Substitutions in a minibinder against an Acidihalobacter protein

The target is a histidine phosphatase family protein from Acidihalobacter.

Target sequence: MEVDLLRHGEPVGGLRYRGDGVDDPLSETGWRQMWAAVEGAPGWVRIVSSPMRRAHAFAAALAERLGIACTTDPRLREVGMGAWEGLTREQVQAADAQAFAAYYANPVVGRPPGAESLESLCLRVNAALDDLRGDGPLLVVAHAGVMRAAIARAVEGSAAAMMRIPVPYAGMTRLRRDARGWALVGHSIG

Starting binder sequence: MTKEEYKAKKQAVIPEMWILILEFAAQGGGSFEDFKKFVRENSPDGEEMLKYFDQEDFKSFVSFD

In silico complex, binder last:
Amino acid sequence: MEVDLLRHGEPVGGLRYRGDGVDDPLSETGWRQMWAAVEGAPGWVRIVSSPMRRAHAFAAALAERLGIACTTDPRLREVGMGAWEGLTREQVQAADAQAFAAYYANPVVGRPPGAESLESLCLRVNAALDDLRGDGPLLVVAHAGVMRAAIARAVEGSAAAMMRIPVPYAGMTRLRRDARGWALVGHSIG
Amino acid sequence: MTKEEYKAKKQAVIPEMWILILEFAAQGGGSFEDFKKFVRENSPDGEEMLKYFDQEDFKSFVSFD
Repeated sequence: MEVDLLRHGEPVGGLRYRGDGVDDPLSETGWRQMWAAVEGAPGWVRIVSSPMRRAHAFAAALAERLGIACTTDPRLREVGMGAWEGLTREQVQAADAQAFAAYYANPVVGRPPGAESLESLCLRVNAALDDLRGDGPLLVVAHAGVMRAAIARAVEGSAAAMMRIPVPYAGMTRLRRDARGWALVGHSIG
Repeated sequence: MTKEEYKAKKQAVIPEMWILILEFAAQGGGSFEDFKKFVRENSPDGEEMLKYFDQEDFKSFVSFD
């Protein structure tokens, strides 16, 4: 079974940590990014999305255009960013430059106060993907953290390795599941 | 240059740009102007790569949402 993962496009409100607590919708630019990303799509039979507006709004619109089902799974929400949610990168740096640098040096150890652990993210994302049924191809519309978690499992990477995976707005990843487990087929970076 | 050729060059610089983004952020980060300075100082190909990496690319990759 093939599963395509699509990161949402740019939300309204500029660069900020949104996590699972800030539910901004897609910007006009975000809509254009996502429509461009699905041009020449491989006949998806259904869509599953994060319930967050920036992912679900496009997933629902695409499903309507294709005449296929769209459902949500709350396990596909973005990684919780705790105290950083709603803040810009600059606001976090100004409040605690050491915490900012520590997160990017090692997100496992440098986790923002109150944020979801990468272990928790991986467990819920992997459970959601493992519950997928049917012959595919399926589309999952979600977030950068979700795609990083899914890729890391497919290649047997550590939680720390997740940050080495660039995931742009409207970036797409193809996974395959068979009797041997999950495999990374491809990852688009722009 | 065609739009397709430009996109291909843009894609070719992303892997090194991503590593530079992570290093930049681990040292305290800053604006896109600060990032461009960091790229020039930390990569011999930095000026050439910056022809194919703009503020919108930076925004797309440093976002956490």

Nothing here is measured: all structures and outcomes are computed predictions.

What does p.Asp65Ile do at the binder's C terminus?

Prediction: The variant ranks worse than the starting design. Asp65 forms salt bridges with target Arg7 and Arg18, and its backbone hydrogen-bonds to target His8, Arg54 and His143. With isoleucine the binder cannot be placed reliably, which suggests that this basic pocket needs an acidic side chain.

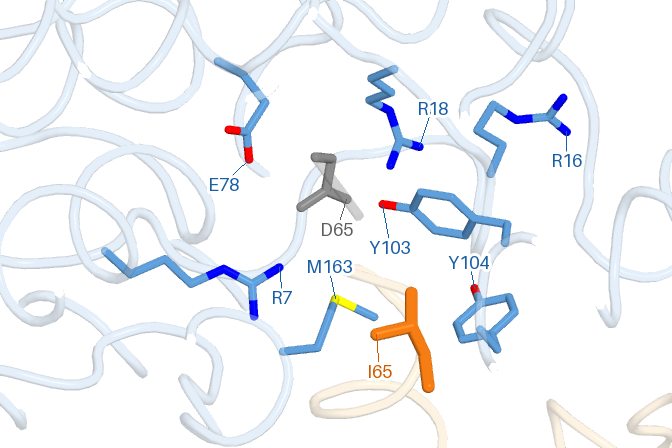
The p.Asp65Ile variant is overlaid on the earlier pose, with the old side chain gray, the new one orange and target residues, including Arg7 and Arg18, blue. Only one of the repeated predictions is pictured each time, with dashes for its possible hydrogen bonds; the text counts only contacts that most of the models share.

How does p.Trp18Ser fare in the binder's first helix?

Prediction: Predicted affinity falls sharply. Trp18 lies against the target stretch from Met163 to Pro166 and hydrogen-bonds to the Met163 backbone. No dependable binding mode emerges with serine, probably because it cannot replace the broad indole ring.

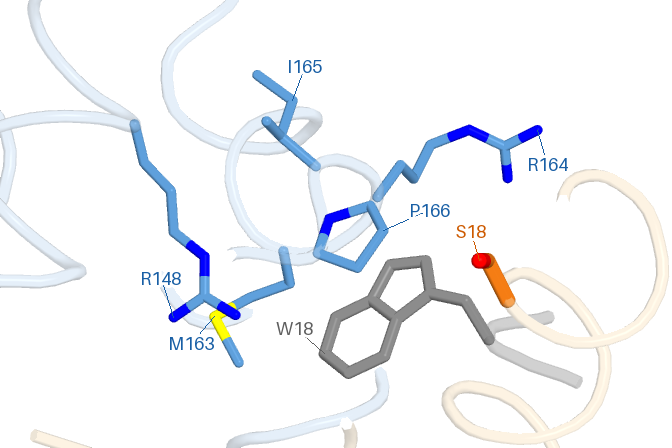
The p.Trp18Ser site is shown with target Arg148 and Met163 to Pro166.

What about p.Trp18Ile at the same position?

Prediction: It ranks far lower than the starting design, again with an uncertain pose. Hydrophobicity alone appears insufficient, since isoleucine has neither the flat ring nor the side-chain hydrogen-bond donor of tryptophan.

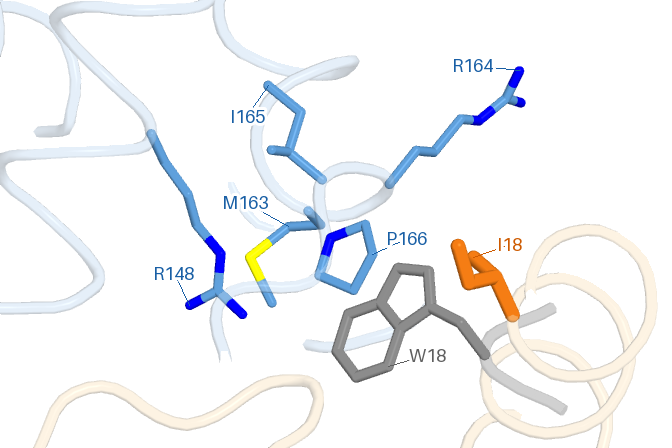
Target Arg148 and Met163 to Pro166 surround p.Trp18Ile.

What follows from p.Lys59Trp in the binder's fourth helix?

Prediction: The substitution is predicted to be strongly deleterious. Lys59 forms a salt bridge with target Glu10 and rests against target Leu15. Tryptophan removes the charge and adds bulk; either could be responsible, as the variant has no trustworthy pose to inspect.

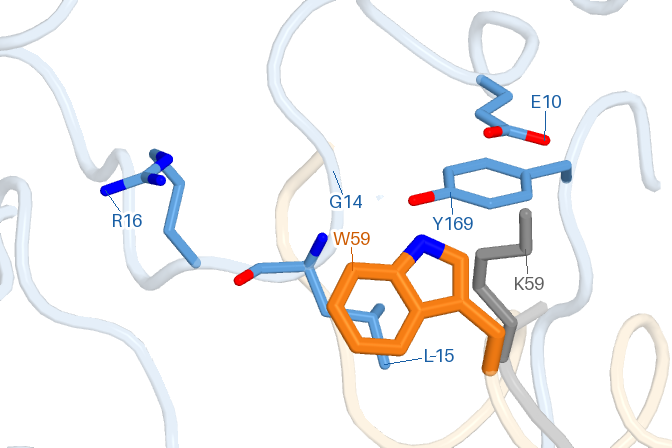
The p.Lys59Trp variant is overlaid on the earlier pose near target Glu10 and Leu15.

How does p.Phe61Tyr, also in the fourth helix, compare?

Prediction: It ranks better and becomes the current lead. Tyrosine covers target Pro166, Val167 and Pro168 just as phenylalanine does, while binder Gln11 loses its hydrogen bond to the backbone of target Gly190. These contacts do not explain the gain.

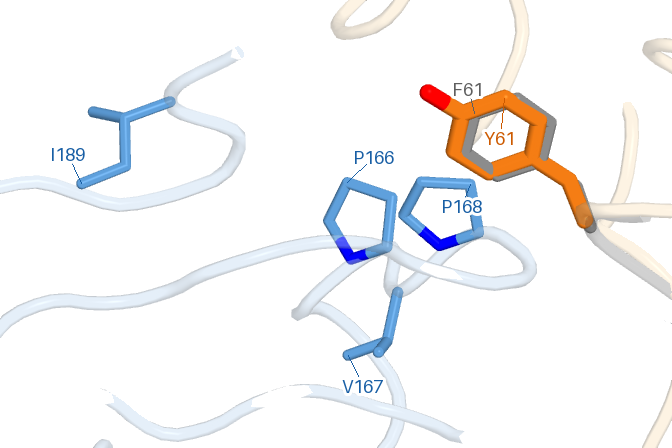
The p.Phe61Tyr site appears beside target Pro166, Val167 and Pro168.

What happens when p.Leu22Tyr is added in the first helix?

Prediction: The variant ranks lower than the current lead. Tyrosine keeps leucine's contact with target Met163 and also reaches target Tyr104, but binder Ser63 loses its backbone hydrogen bond to target Arg7. The larger ring may shift how the binder sits.

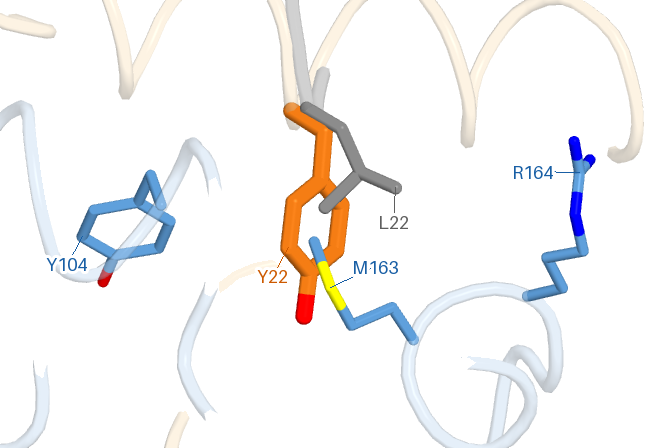
Target Tyr104, Met163 and Arg164 are drawn around p.Leu22Tyr.

What is the effect of p.Ser60Asp in the fourth helix?

Prediction: Predicted affinity falls. Ser60 hydrogen-bonds to the backbone of target Tyr169 and, through its own backbone, to target Arg7. Aspartate loses these bonds and only grazes target Leu15 and Tyr169. Despite new contacts elsewhere, the salt bridge from binder Lys59 to target Glu10 also disappears. A small hydroxyl seems to suit this spot.

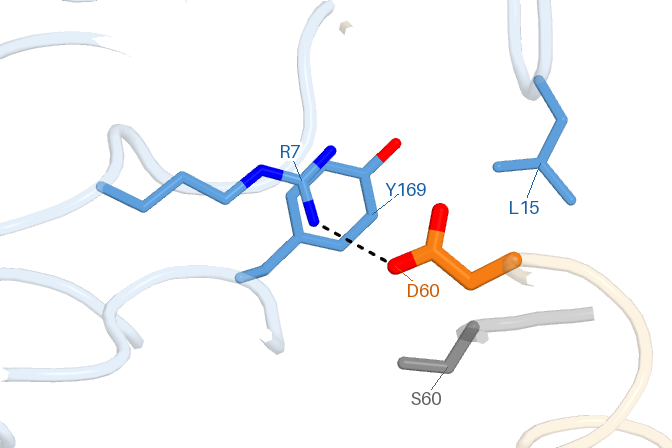
The p.Ser60Asp site is shown near target Arg7, Leu15 and Tyr169, with the old binder overlaid on the new pose.

And p.Ser60Leu?

Prediction: This ranks worse than the current lead. Leucine still touches target Tyr169 but lacks serine's hydrogen bonds. Binder Tyr61 and Val62 lose contact with target Val167 and Leu15, respectively. Gains elsewhere, such as binder Ile19 meeting target Arg164, apparently do not compensate.

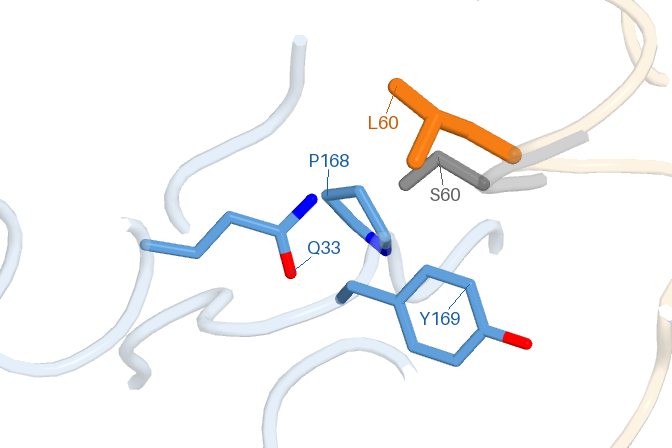
Target Gln33, Pro168 and Tyr169 appear with p.Ser60Leu.

How does p.Ile14Tyr fare in the first helix?

Prediction: It is predicted to be deleterious. In the current lead, Ile14 touches target Pro166. Tyrosine extends to target Pro168 and Ile189 as well, but binder Tyr61 loses its own contact with that Pro166. The rings may compete for the same surface.

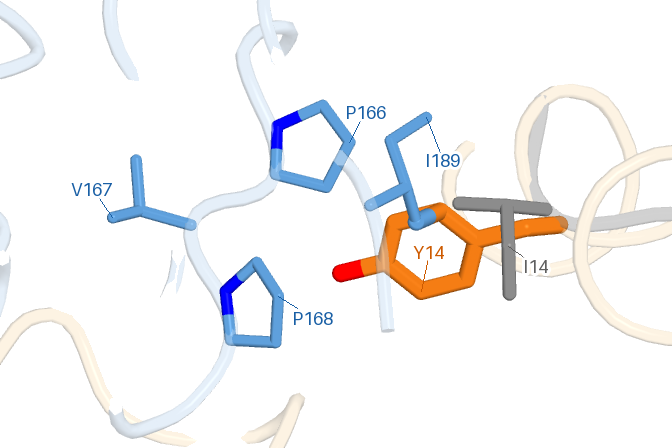
The p.Ile14Tyr site is shown with target Pro166, Pro168 and Ile189.

What does p.Ser63Gln do in the binder's tail?

Prediction: The variant ranks lower. Glutamine retains a hydrogen bond to target Tyr169 and reaches target Leu15 and the Arg16 backbone, but gives up serine's side-chain bond to target Arg7. Binder Asp65 also loses its packing against target His8 and its bond to target His143, so the longer side chain may unsettle the tail.

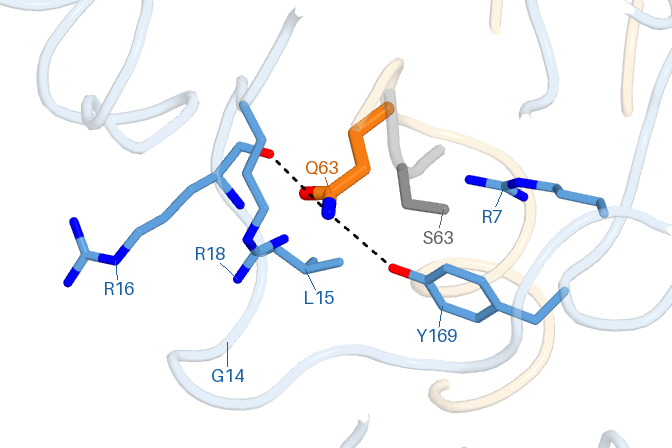
Target Arg7, Leu15, Arg16 and Tyr169 surround p.Ser63Gln.

Where does p.Glu56Asn, in the fourth helix, rank?

Prediction: It ranks worse. Glu56 sits near the like-charged target Glu10, whereas asparagine makes no lasting target contact, and binder Ala26 gains contact with target Tyr104. Removing a repulsion would be expected to help, so the contacts leave this result unexplained.

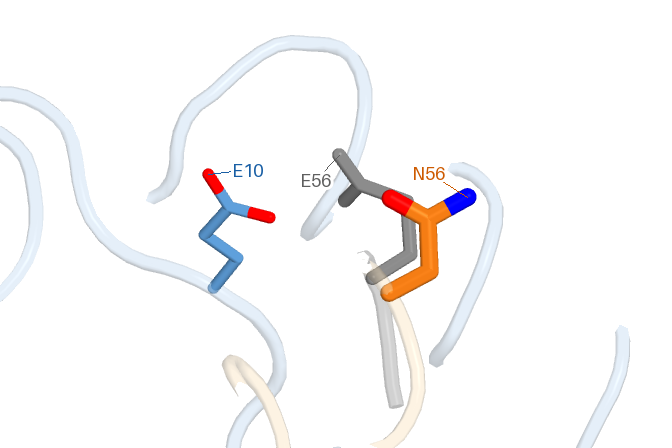
The p.Glu56Asn site appears with target Glu10.

What comes of p.Phe64Ile in the tail?

Prediction: Predicted affinity rises, and the substitution joins p.Phe61Tyr in the current lead. Phenylalanine touches target Tyr17, Tyr104 and Met163; isoleucine touches target Tyr17, Met81 and Tyr103. It also recovers a backbone-to-backbone hydrogen bond with target Arg18 seen in the starting design, and binder Asp65 gains a bond to target His8. The smaller, branched side chain may let the tail seat more snugly.

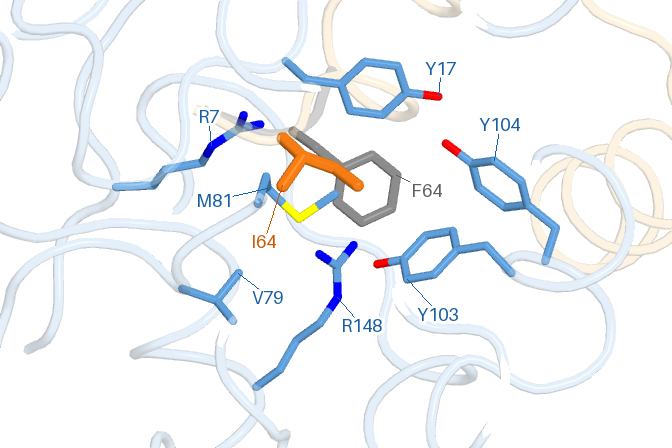
Target Tyr17, Met81, Tyr103 and Tyr104 are drawn around p.Phe64Ile.

How does p.Ile14Leu compare in the first helix?

Prediction: It ranks lower than the current lead, where Ile14 now touches target Pro166 and Ile189. Leucine keeps only the latter. Binder Trp18 switches its hydrogen bond from the backbone of target Met163 to that of Arg164, and binder Leu22 and Ala25 lose contact with target Met163 and Phe100, respectively. Isoleucine's shape may help position the whole helix.

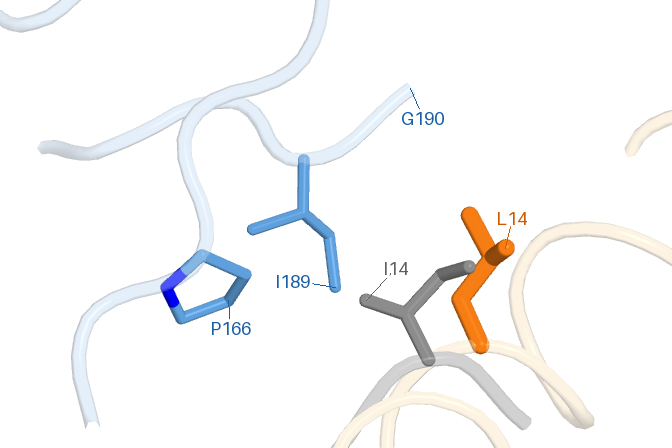
The p.Ile14Leu site is shown with target Pro166, Ile189 and Gly190.

What is the effect of p.Gly30Ser in the loop after the first helix?

Prediction: It is predicted to be beneficial and is carried into the current lead. Serine preserves glycine's backbone hydrogen bond to target Arg89 and nestles against target Arg89, Glu90, Gln93 and Phe100. Binder Gly29 gains a backbone bond to the same arginine. A small polar side chain plausibly fills free space on this largely polar patch.

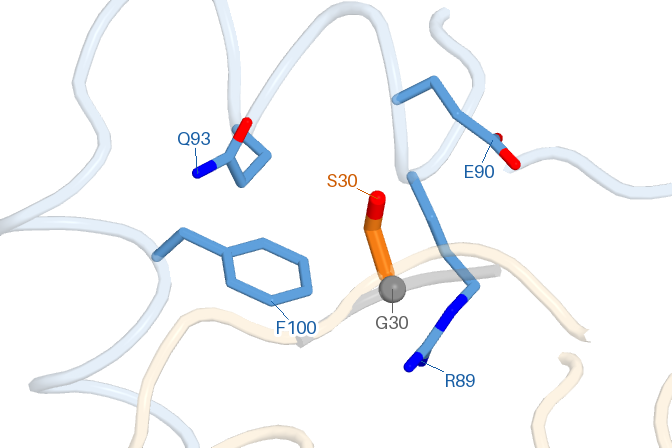
Target Arg89, Glu90, Gln93 and Phe100 surround p.Gly30Ser.

What about p.Gly28His in the same loop?

Prediction: Predicted affinity falls. Histidine keeps the backbone hydrogen bond to target Gln93 and adds contact with target Ala97 and Ala101, but binder Ala26 parts from target Tyr104. The loop may need glycine's flexibility here.

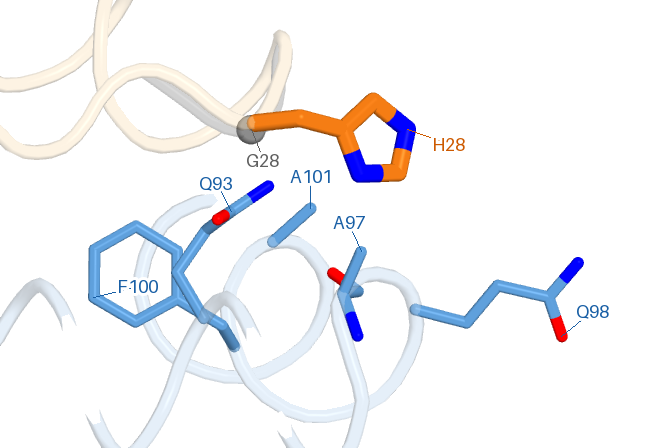
The p.Gly28His site appears beside target Gln93, Ala97 and Ala101.

What does p.Lys7Arg do early in the first helix?

Prediction: It is predicted to be neutral, and the current lead keeps lysine. Lys7 only brushes target Gly190 and arginine finds no steady partner, consistent with a position at the margin of the interface.

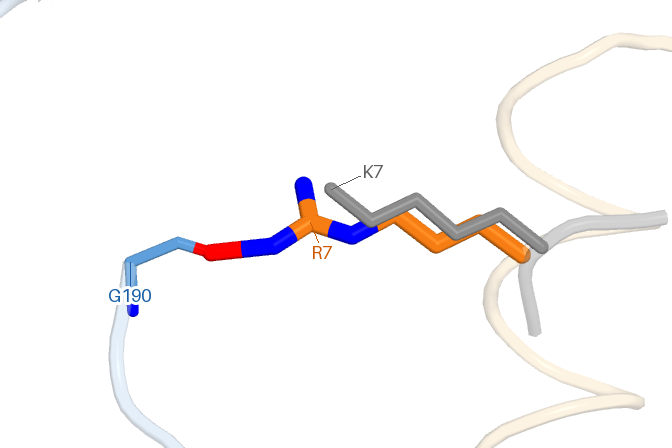
Target Gly190 is drawn with p.Lys7Arg.

How does p.Val62Ile fare in the fourth helix?

Prediction: The variant ranks worse. Both side chains touch target Leu15 and Arg89, but with isoleucine, binder Ser30 loses contact with target Glu90 and binder Asp65 loses a hydrogen bond to target His8. The extra bulk may nudge both loop and tail.

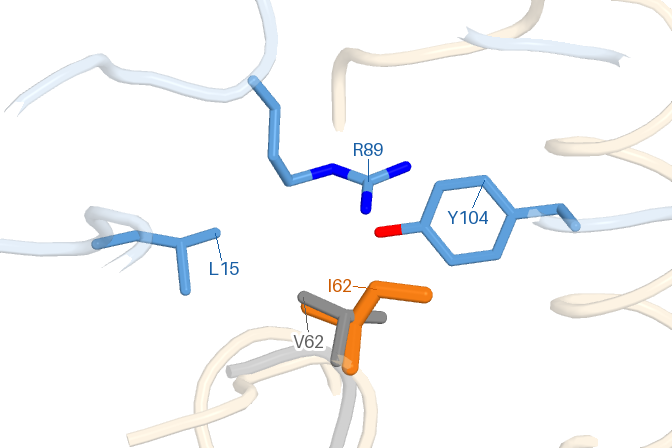
The p.Val62Ile site is shown with target Leu15, Arg89 and Tyr104.

Which design ranks highest overall?

Prediction: The design carrying p.Phe61Tyr + p.Phe64Ile + p.Gly30Ser ranks far better than the start, and its interface is modelled with confidence.

Final binder sequence: MTKEEYKAKKQAVIPEMWILILEFAAQGGSSFEDFKKFVRENSPDGEEMLKYFDQEDFKSYVSID

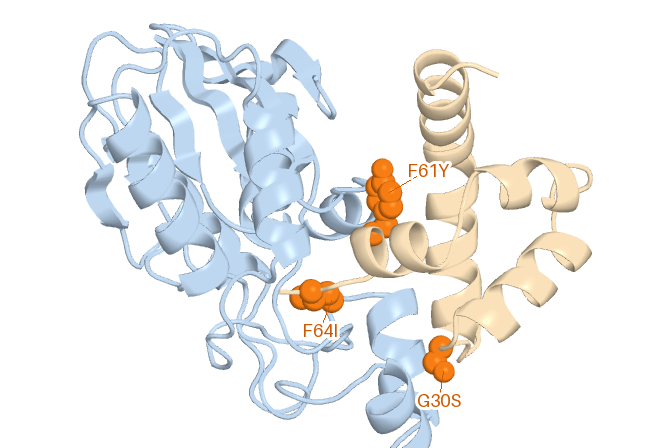
The whole final complex shows the target in pale blue and the binder in pale orange, with the side chains changed from the start as orange spheres.

What does this target want from a binder?

The predictions favor keeping binder Trp18 against the target stretch from Met163 to Pro166, a positive Lys59 opposite target Glu10, and an acidic Asp65 among the target's arginines and histidines. Around these anchors they favor tyrosine at binder position 61, isoleucine at 14 and 64, leucine at 22 and valine at 62. Small, polar serines suit binder positions 30, 60 and 63, glycine is preferred at 28, and glutamate outranks asparagine at 56.

They disfavor removing the tryptophan or the salt bridges, and enlarging the side chains at binder positions 14, 22, 28, 60, 62 and 63. A larger residue often touches more of the target locally while costing contacts elsewhere, so each substitution is best judged across the whole interface.